Student: The target is an Arabidopsis GST C-terminal domain-containing protein: MNVGFVSMARADEKGREVLAEKARELIMYLEKELVGKDYFGGKTVGFLDFVAGSLIPFCLERGWEGIGLEVITEEKFPEFKKWVRNLEKVEIVKDCVPPREKHVEHMNYMTERVRSS

The starting minibinder is: SEKELIDKLFEAASHLFDGEYYRVVVDIGFRAVEEYPDELLTHYYLAKLAEFVEGFDVDKALEVVEFALSLDLDDEEREEIEELKERLERRRQ

Folding the sequences together gives this model.
């Protein structure tokens, strides 16, 4: 099931709840893999961290936040959130990822554009 | 496996839209190739991006695919990358 920005933005409230549940199943899988690790490969950042980071916290999650959805929380996903904070210190991430507030504001704007089209 | 995780992530992210901010995924991908050039998974990831990101540079993606085909691939890996190459070539037309 697609949990991407467009699907979430266009769904009604009940549909968004279903999609958010599916997204949390994916995040829980990652949460469990991160227990006891700084990164997916252990103590050092690696390729999988960049793949997962780019797709979820730095893309999907910011889109969900722009819609007004709180899918990933510290209370439910503490290891995932810790992992994101670790990634934010990595040079590639600092160079490539825009400021969170500006990105979320843009996705908020895009939400109305997608719903009006 | 690592490939299975990548596939799962792309299944979740379906179609990357609005190229300006989905550019994060693209930019990180190309930076990862520069840092991990000898890993098949790096090239596999970029090739998958070419299918899902509107406006992705198809010629650059084909360069990445050609490099991946130069690696020591097993038969299944080679077939998968060859199929991706064919899809990318059709998009350029």
């Amino acid at each position: 099931m697609n949990v991407g920005f467009v699907s979430m933005a266009r769904a009604d409230e009940k549909g968004r709840e279903v999609l958010a549940e599916k997204a949390r199943e994916l995040i829980m899988y990652l949460e469990k893999e991160l227990v006891g690790k700084d990164y997916f490969g252990g103590k050092t950042v690696g390729f999988l961290d960049f793949v997962a980071g780019s797709l979820i916290p730095f893309c999907l999650e910011r889109g969900w936040e722009g819609i007004g959805l709180e899918v990933i929380t510290e209370e439910k996903f503490p290891e995932f959130k810790k992992w994101v904070r670790n990634l934010e210190k990595v040079e590639i991430v600092k160079d490539c990822v825009p400021p969170r507030e500006k990105h979320v504001e843009h996705m908020n704007y895009m939400t109305e554009r997608v719903r009006s089209s | 496996s690592e490939k299975e995780l990548i596939d799962k992530l792309f299944e979740a992210a379906s179609h990357l839209f609005d190229g300006e901010y989905y550019r994060v995924v693209v930019d990180i991908g190309f930076r990862a190739v520069e840092e991990y050039p000898d890993e098949l998974l790096t090239h596999y990831y970029l090739a998958k991006l070419a299918e899902f990101v509107e406006g992705f540079d198809v010629d650059k993606a084909l360069e990445v695919v050609e490099f991946a085909l130069s690696l020591d691939l097993d038969d299944e890996e080679r077939e998968e990358i060859e199929e991706l190459k064919e899809r990318l070539e059709r998009r350029r037309q």

Tutor: All structures and effects on binding here come from prediction, so they are presumably reasonable guesses, but none is a measurement.

Student: Is Asp27→Gly in the binder predicted to help, hurt or be neutral?

Tutor: It hurts. Asp27, in the binder's second helix, rests against target Cys96, and the mutant has no reliable pose. Glycine removes that side chain and may also loosen the helix.

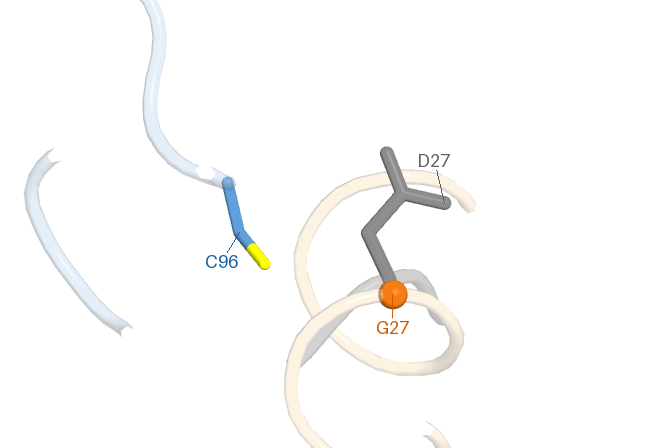
Asp27→Gly beside Cys96, with the old side chain gray, the new one orange and target residues blue. Here and below, any dashes link polar atoms that lie close in one sampled model; the discussion ignores those that don't recur across predictions.

Student: Is Tyr21→Val/Tyr45→Glu expected to bind worse than the parent sequence?

Tutor: Yes, worse. Tyr21 lies against target His103, His106 and Met107, while Tyr45, in the third helix, covers target Phe47 and Val51 and hydrogen-bonds to Ser54. The mutant's placement is uncertain. A charge on that greasy patch could be costly, but either substitution may be responsible.

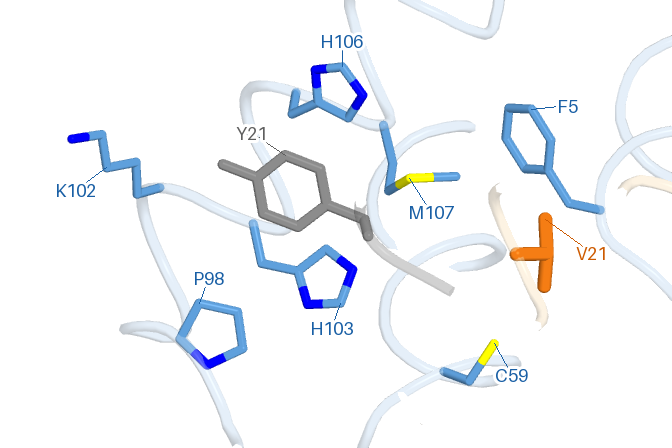
Tyr21→Val, laid onto the parent's pose, near His103, His106 and Met107.

Student: Does Ile6→Met/Phe10→His/Glu11→Lys/Leu41→Phe gain predicted affinity?

Tutor: No, it loses a great deal. Ile6, Phe10 and Leu41 meet target Leu48, Leu55 and Phe47 respectively, while Glu11 only grazes the target. No convincing complex forms. Disturbing several hydrophobic contacts at once may be too much.

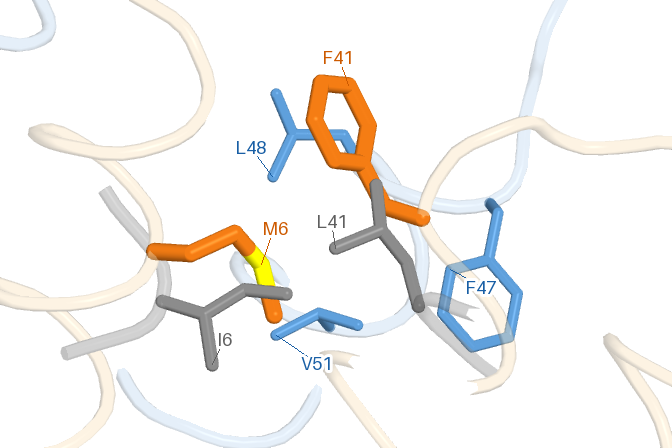
Ile6→Met and Leu41→Phe near Phe47, Leu48 and Val51.

Student: How does Tyr22→Ile rate in the predictions?

Tutor: It hurts. Tyr22, in the second helix, touches target Cys59, and with isoleucine the pose becomes unreliable. A shorter, branched side chain may fail to fill the ring's space.

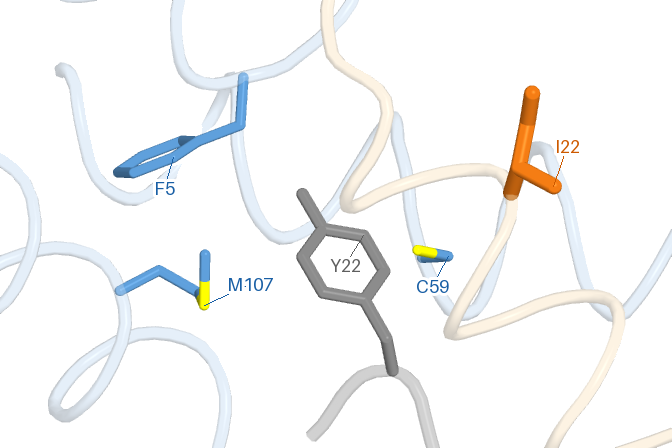
Tyr22→Ile, laid onto the parent's pose, near Phe5, Cys59 and Met107.

Student: Is Lys8→Phe/Phe10→Trp a weaker binder in the model?

Tutor: No, they're comparable. In the first helix, position 8 still meets target Leu26 and position 10 still meets Leu55. The bulkier rings find no new partners, and the parent sequence stays.

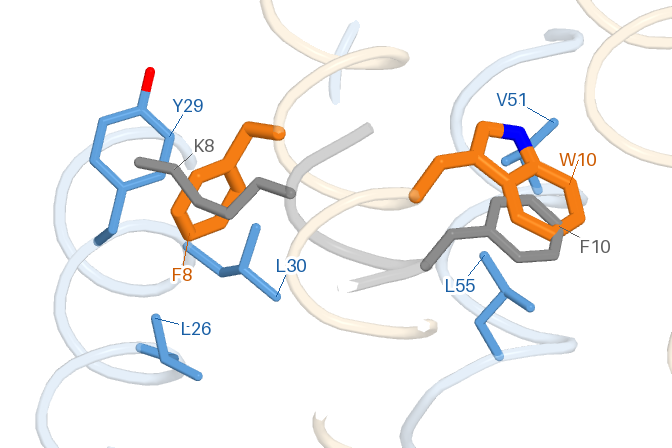
Lys8→Phe and Phe10→Trp near Leu26 and Leu55.

Student: Should Ala12→Arg/Val24→Ala raise affinity?

Tutor: No, predicted affinity falls. Ala12 makes a backbone hydrogen bond with target Val3, and Val24 sits against target Val97 and Pro98. The mutant has no dependable pose. Arginine may dislike its nonpolar surroundings, or alanine may leave a gap.

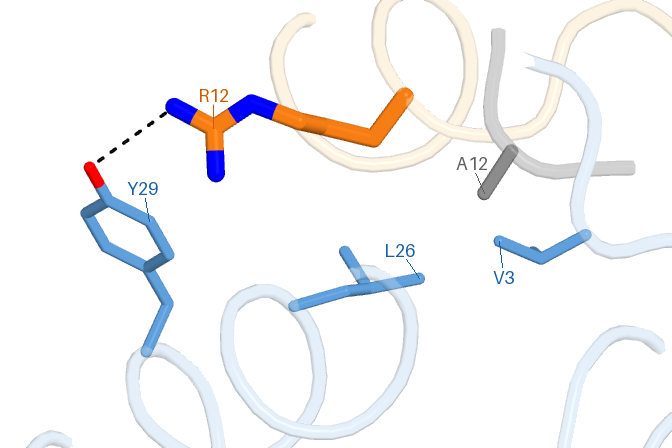
Ala12→Arg near Val3, Leu26 and Tyr29.

Student: What is the forecast for Glu11→Phe/Ala12→Val/Glu39→Arg/Leu41→Tyr?

Tutor: Neutral. Val12 meets target Leu26 in place of the backbone bond to Val3, and Arg39 leans on target Phe47. But Tyr41 gives up leucine's contact with Phe47, Phe11 finds no lasting partner, and binder Leu9 leaves target Ile56. Gains and losses perhaps cancel, and none of it carries forward.

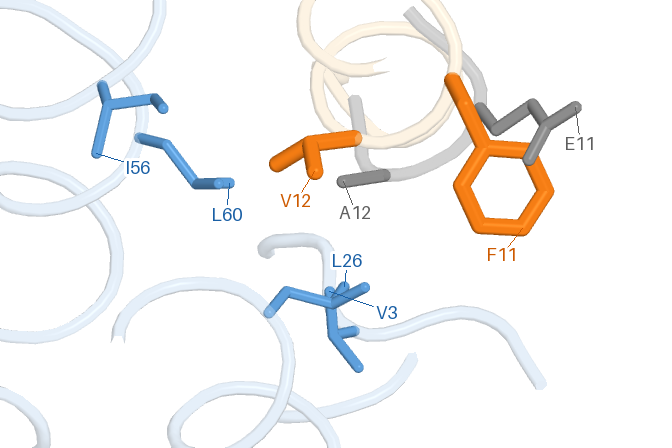
Ala12→Val and Glu11→Phe near Val3, Leu26, Ile56 and Leu60.

Student: Does Tyr45→Asn fall below the parent sequence?

Tutor: Yes, it is predicted to bind worse, with no trustworthy pose. Asparagine can make hydrogen bonds, but is probably too short and polar to replace the ring's cover over target Phe47 and Val51.

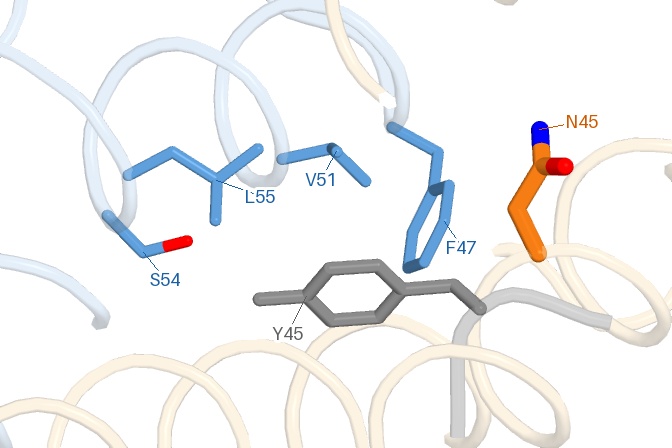
Tyr45→Asn near Phe47, Val51 and Ser54.

Student: Is Leu5→Ile/Asp18→Phe a gain in computed affinity?

Tutor: Yes, affinity improves, and this becomes the parent sequence. Ile5, in the first helix, keeps target Tyr29 and Leu48 but loses Leu30. In the following loop, Phe18 gives up aspartate's hydrogen bond to target His106 without finding a steady partner. These contacts don't explain the gain.

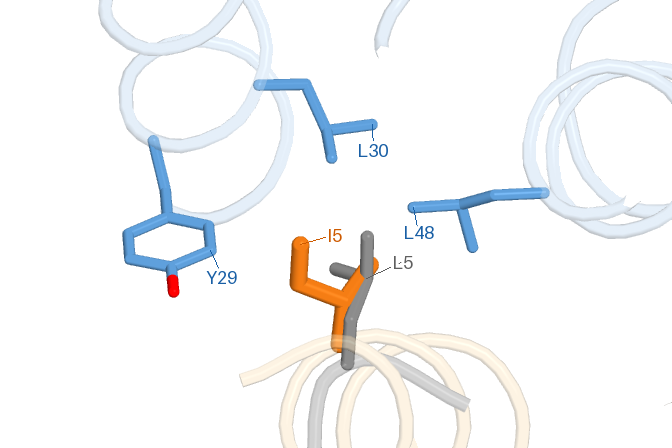
Leu5→Ile near Tyr29, Leu30 and Leu48.

Student: How would you rate Phe18→Ile/Arg31→Glu?

Tutor: It hurts badly in the prediction, leaving no credible pose. Phe18 has no stable contact to lose, whereas Arg31, in the second helix, lies along target Ile92 and Cys96 and forms a salt bridge with Asp95. Turning that attraction into repulsion is the likelier cause, though it isn't tested alone.

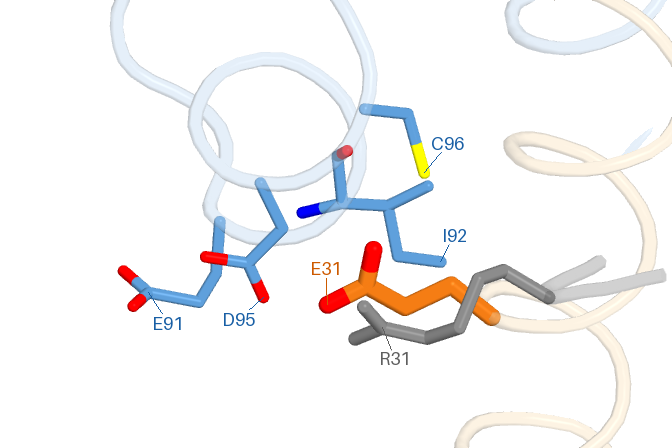
Arg31→Glu, laid onto the parent's pose, near Glu91, Ile92, Asp95 and Cys96.

Student: Is Leu16→Ile/Phe17→Ser/Tyr36→Arg/Leu41→Phe expected to be worse?

Tutor: Yes, far worse, and its placement is uncertain. All are loop positions. Leu16 touches target Phe5, Cys59 and Leu60, Phe17 brushes Leu55, and Leu41 meets Phe47. Tyr36 hydrogen-bonds to the target's Val45 backbone and covers Gly46, Phe47 and Phe50. Losing that ring could matter, but the blame can't be divided.

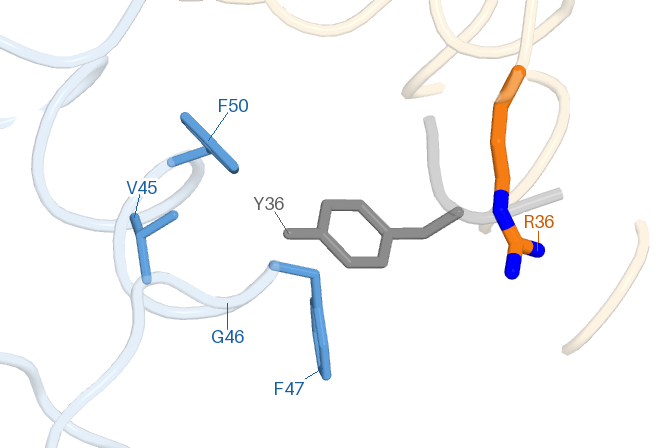
Tyr36→Arg, laid onto the parent's pose, near Val45, Gly46, Phe47 and Phe50.

Student: Does Tyr45→Ile improve modelled affinity?

Tutor: Yes, and it carries forward. Tyrosine in this parent touches target Val51 and hydrogen-bonds to Ser54. Isoleucine drops that bond but nestles among Phe47, Leu48 and Val51. The pose shifts, bringing binder Phe10 onto target Val51 and taking Asp27 off target Cys96. Given the asparagine result, hydrophobic fit seems to matter more here than hydrogen bonding.

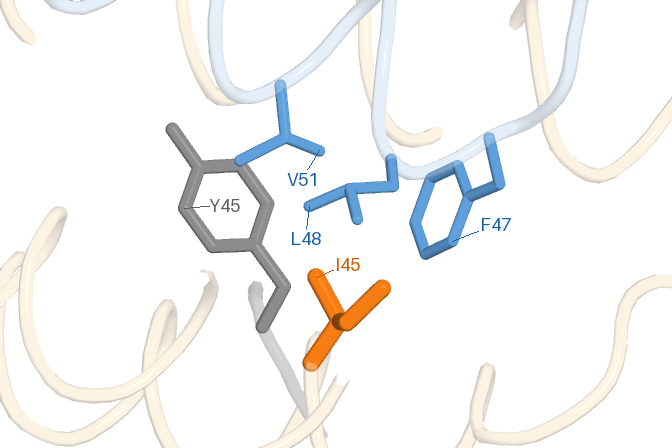
Tyr45→Ile near Phe47, Leu48 and Val51, with the old binder laid onto the new pose.

Student: Is Leu9→Ile/Ile28→Val predicted to help, hurt or do neither?

Tutor: It helps, and both substitutions stay. Ile9 keeps target Ala52 and Ile56 and adds Leu30 and Leu48. Val28 keeps target Phe50 and Cys96, trading Ile92 for Ser54. Binder Ile5 and Tyr36 lose touch with target Leu48 and Ile92 respectively. The reshaped side chains may fit more snugly overall, though neither can claim the credit.

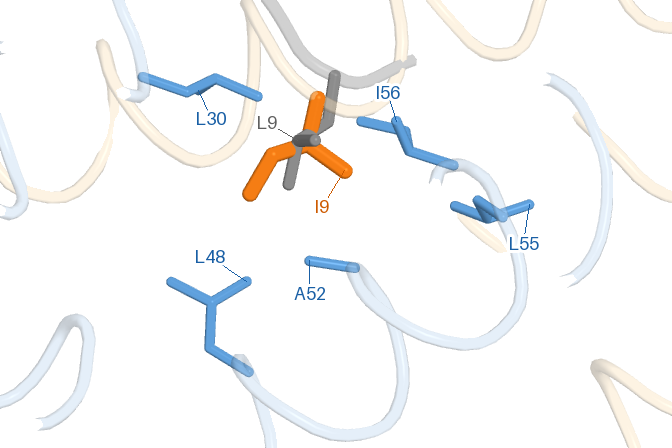
Leu9→Ile near Leu30, Leu48, Ala52 and Ile56.

Student: Does Tyr21→Asp/Val24→Ile/Gly29→Ala/Val33→Ala weaken predicted binding?

Tutor: No, it's better, and becomes the parent sequence. Along the second helix, Asp21 gives up tyrosine's hydrogen bonds to the target backbone at Ser54 and Phe58, and bonds to His103 instead. Ile24 keeps target Pro98 and swaps Val97 for Cys59. Ala29 settles against target Phe47, which Ala33 still touches. Alanine also favors helices more than glycine or valine does, which may contribute.

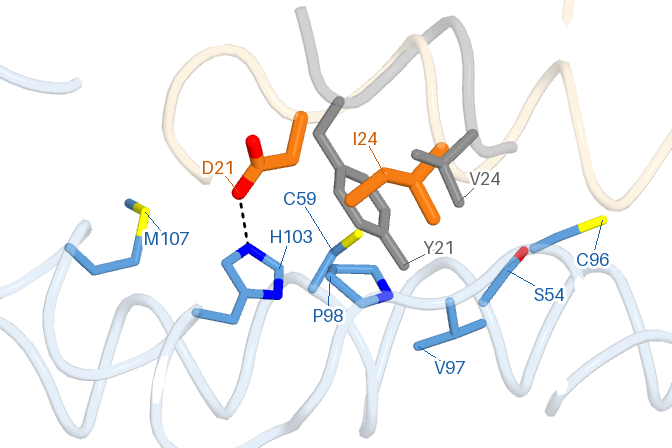
Tyr21→Asp and Val24→Ile near Cys59, Val97, Pro98 and His103.

Student: Is Val25→Phe/Thr42→Ala expected to gain affinity?

Tutor: No, predicted affinity drops sharply. Position 25 still meets target Ser54 and Leu55, and position 42 still meets Phe47. However, binder Ile24 loses target Cys59, and Glu39 loses Gly46 and a hydrogen bond to the Phe47 backbone. The large ring may wedge the surfaces apart, though losing threonine could also matter.

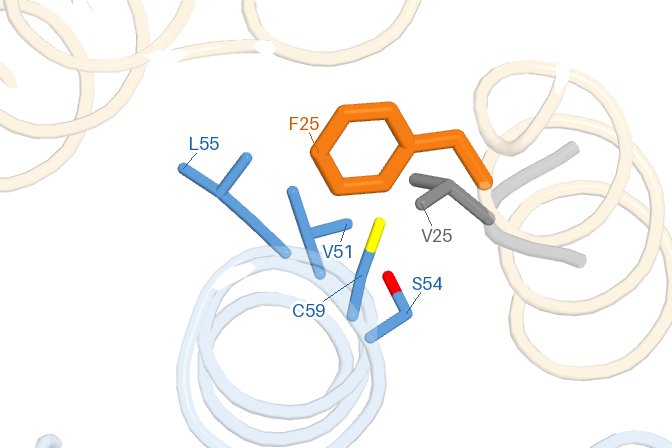
Val25→Phe near Val51, Ser54, Leu55 and Cys59.

Student: How does the model rate Ala12→Tyr/Leu16→Asn?

Tutor: It helps, and both are kept. Ala12 touches only target Leu26, whereas tyrosine also reaches Val3, Ala23 and Leu60. Asn16 leaves leucine's partners, target Ala23 and Trp64, and hydrogen-bonds to the backbone of Val3 and Gly4. Binder Phe18 now meets target Val6 and Met110, though Glu39 loses its hold. Together they plausibly fill a hydrophobic hollow and secure the target's N-terminal segment.

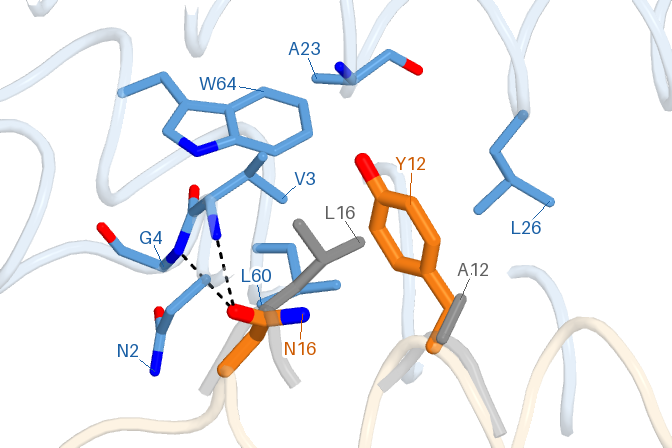
Leu16→Asn and Ala12→Tyr near Val3, Gly4, Ala23, Leu26 and Leu60, with the old binder laid onto the new pose.

Student: Is Glu2→Met/Asp21→Ser predicted to be worse than the parent sequence?

Tutor: No, they're comparable, so the parent stays. Met2 adds target Phe40 to the Leu48 contact, and binder Phe18 changes partners. Ser21 preserves both the contact with target Cys59 and the hydrogen bond to His103, suggesting that a negative charge isn't essential there.

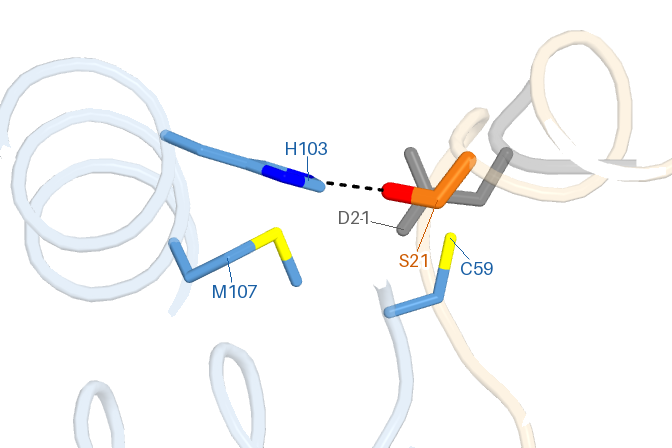
Asp21→Ser near Cys59, His103 and Met107.

Student: Does Glu2→Arg bring a predicted gain?

Tutor: No, affinity is about the same, and it isn't kept. Either residue, at the start of the first helix, leans on target Leu48, and binder Glu4 now touches target Tyr29. The contact probably uses the side chain's carbon stem, making charge unimportant.

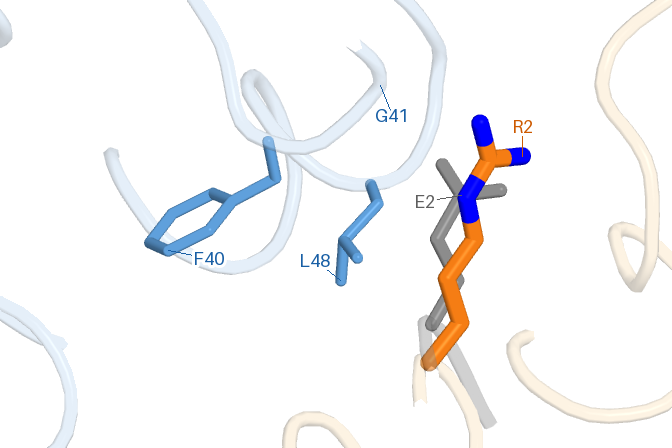
Glu2→Arg near Phe40, Gly41 and Leu48.

Student: What is the predicted effect of Tyr12→Phe?

Tutor: Neutral, so tyrosine stays. Phenylalanine keeps target Ala23, Leu26 and Leu60 and exchanges Val3 for Trp64. The hydroxyl appears dispensable.

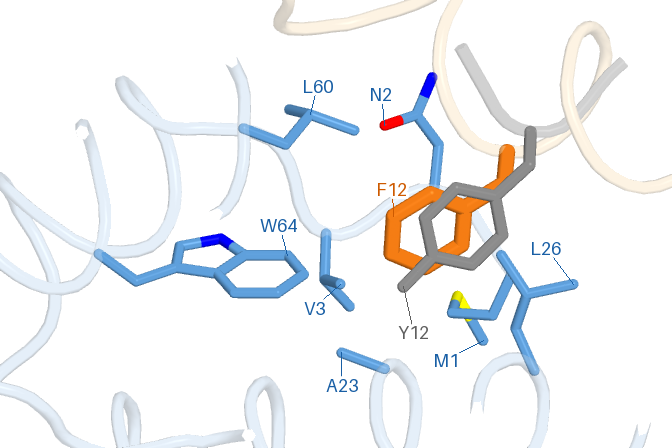
Tyr12→Phe near Val3, Ala23, Leu26, Leu60 and Trp64.

Student: Which design comes out best overall?

Tutor: The parent sequence that emerges with Ala12→Tyr/Leu16→Asn. It is predicted to bind far better than the starting design, with a confidently modelled interface: SEKEIIDKIFEYASHNFFGEDYRIVVDVAFRAAEEYPDELLTHYILAKLAEFVEGFDVDKALEVVEFALSLDLDDEEREEIEELKERLERRRQ

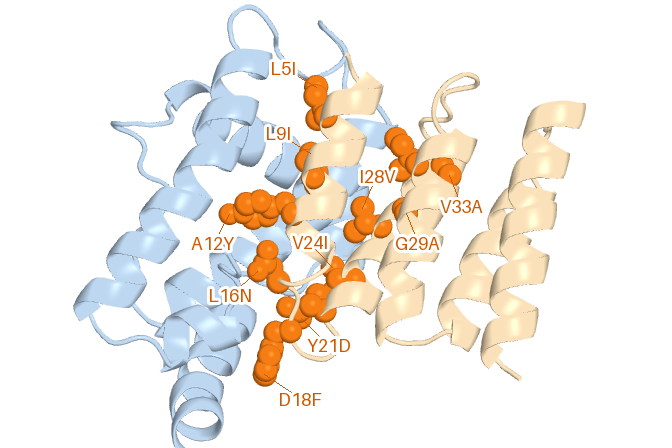
The final complex, with the target pale blue, the binder pale orange and side chains that differ from the start as orange spheres.

Student: What does this target want from a binder?

Tutor: The predictions favor closely fitted hydrophobic side chains over the target's stretch from Phe47 to Leu60 and its helix bearing Leu26 and Leu30. In the binder, that means isoleucine at 5, 9, 24 and 45, valine at 25 and 28, alanine at 29 and 33, and aromatic rings at 10, 12, 17, 18 and 36. Around the edge they favor Asn16 bonding to the target backbone, a small polar residue at 21 for target His103, and Arg31 opposite target Asp95. Binder position 2 is tolerant.

They disfavor a short polar residue at 45, glycine at 27 and isoleucine in place of Tyr22. Reversing the charge at 31 and adding bulk at 25 also look risky, although those lessons, like many of the gains, come from mutants with several substitutions.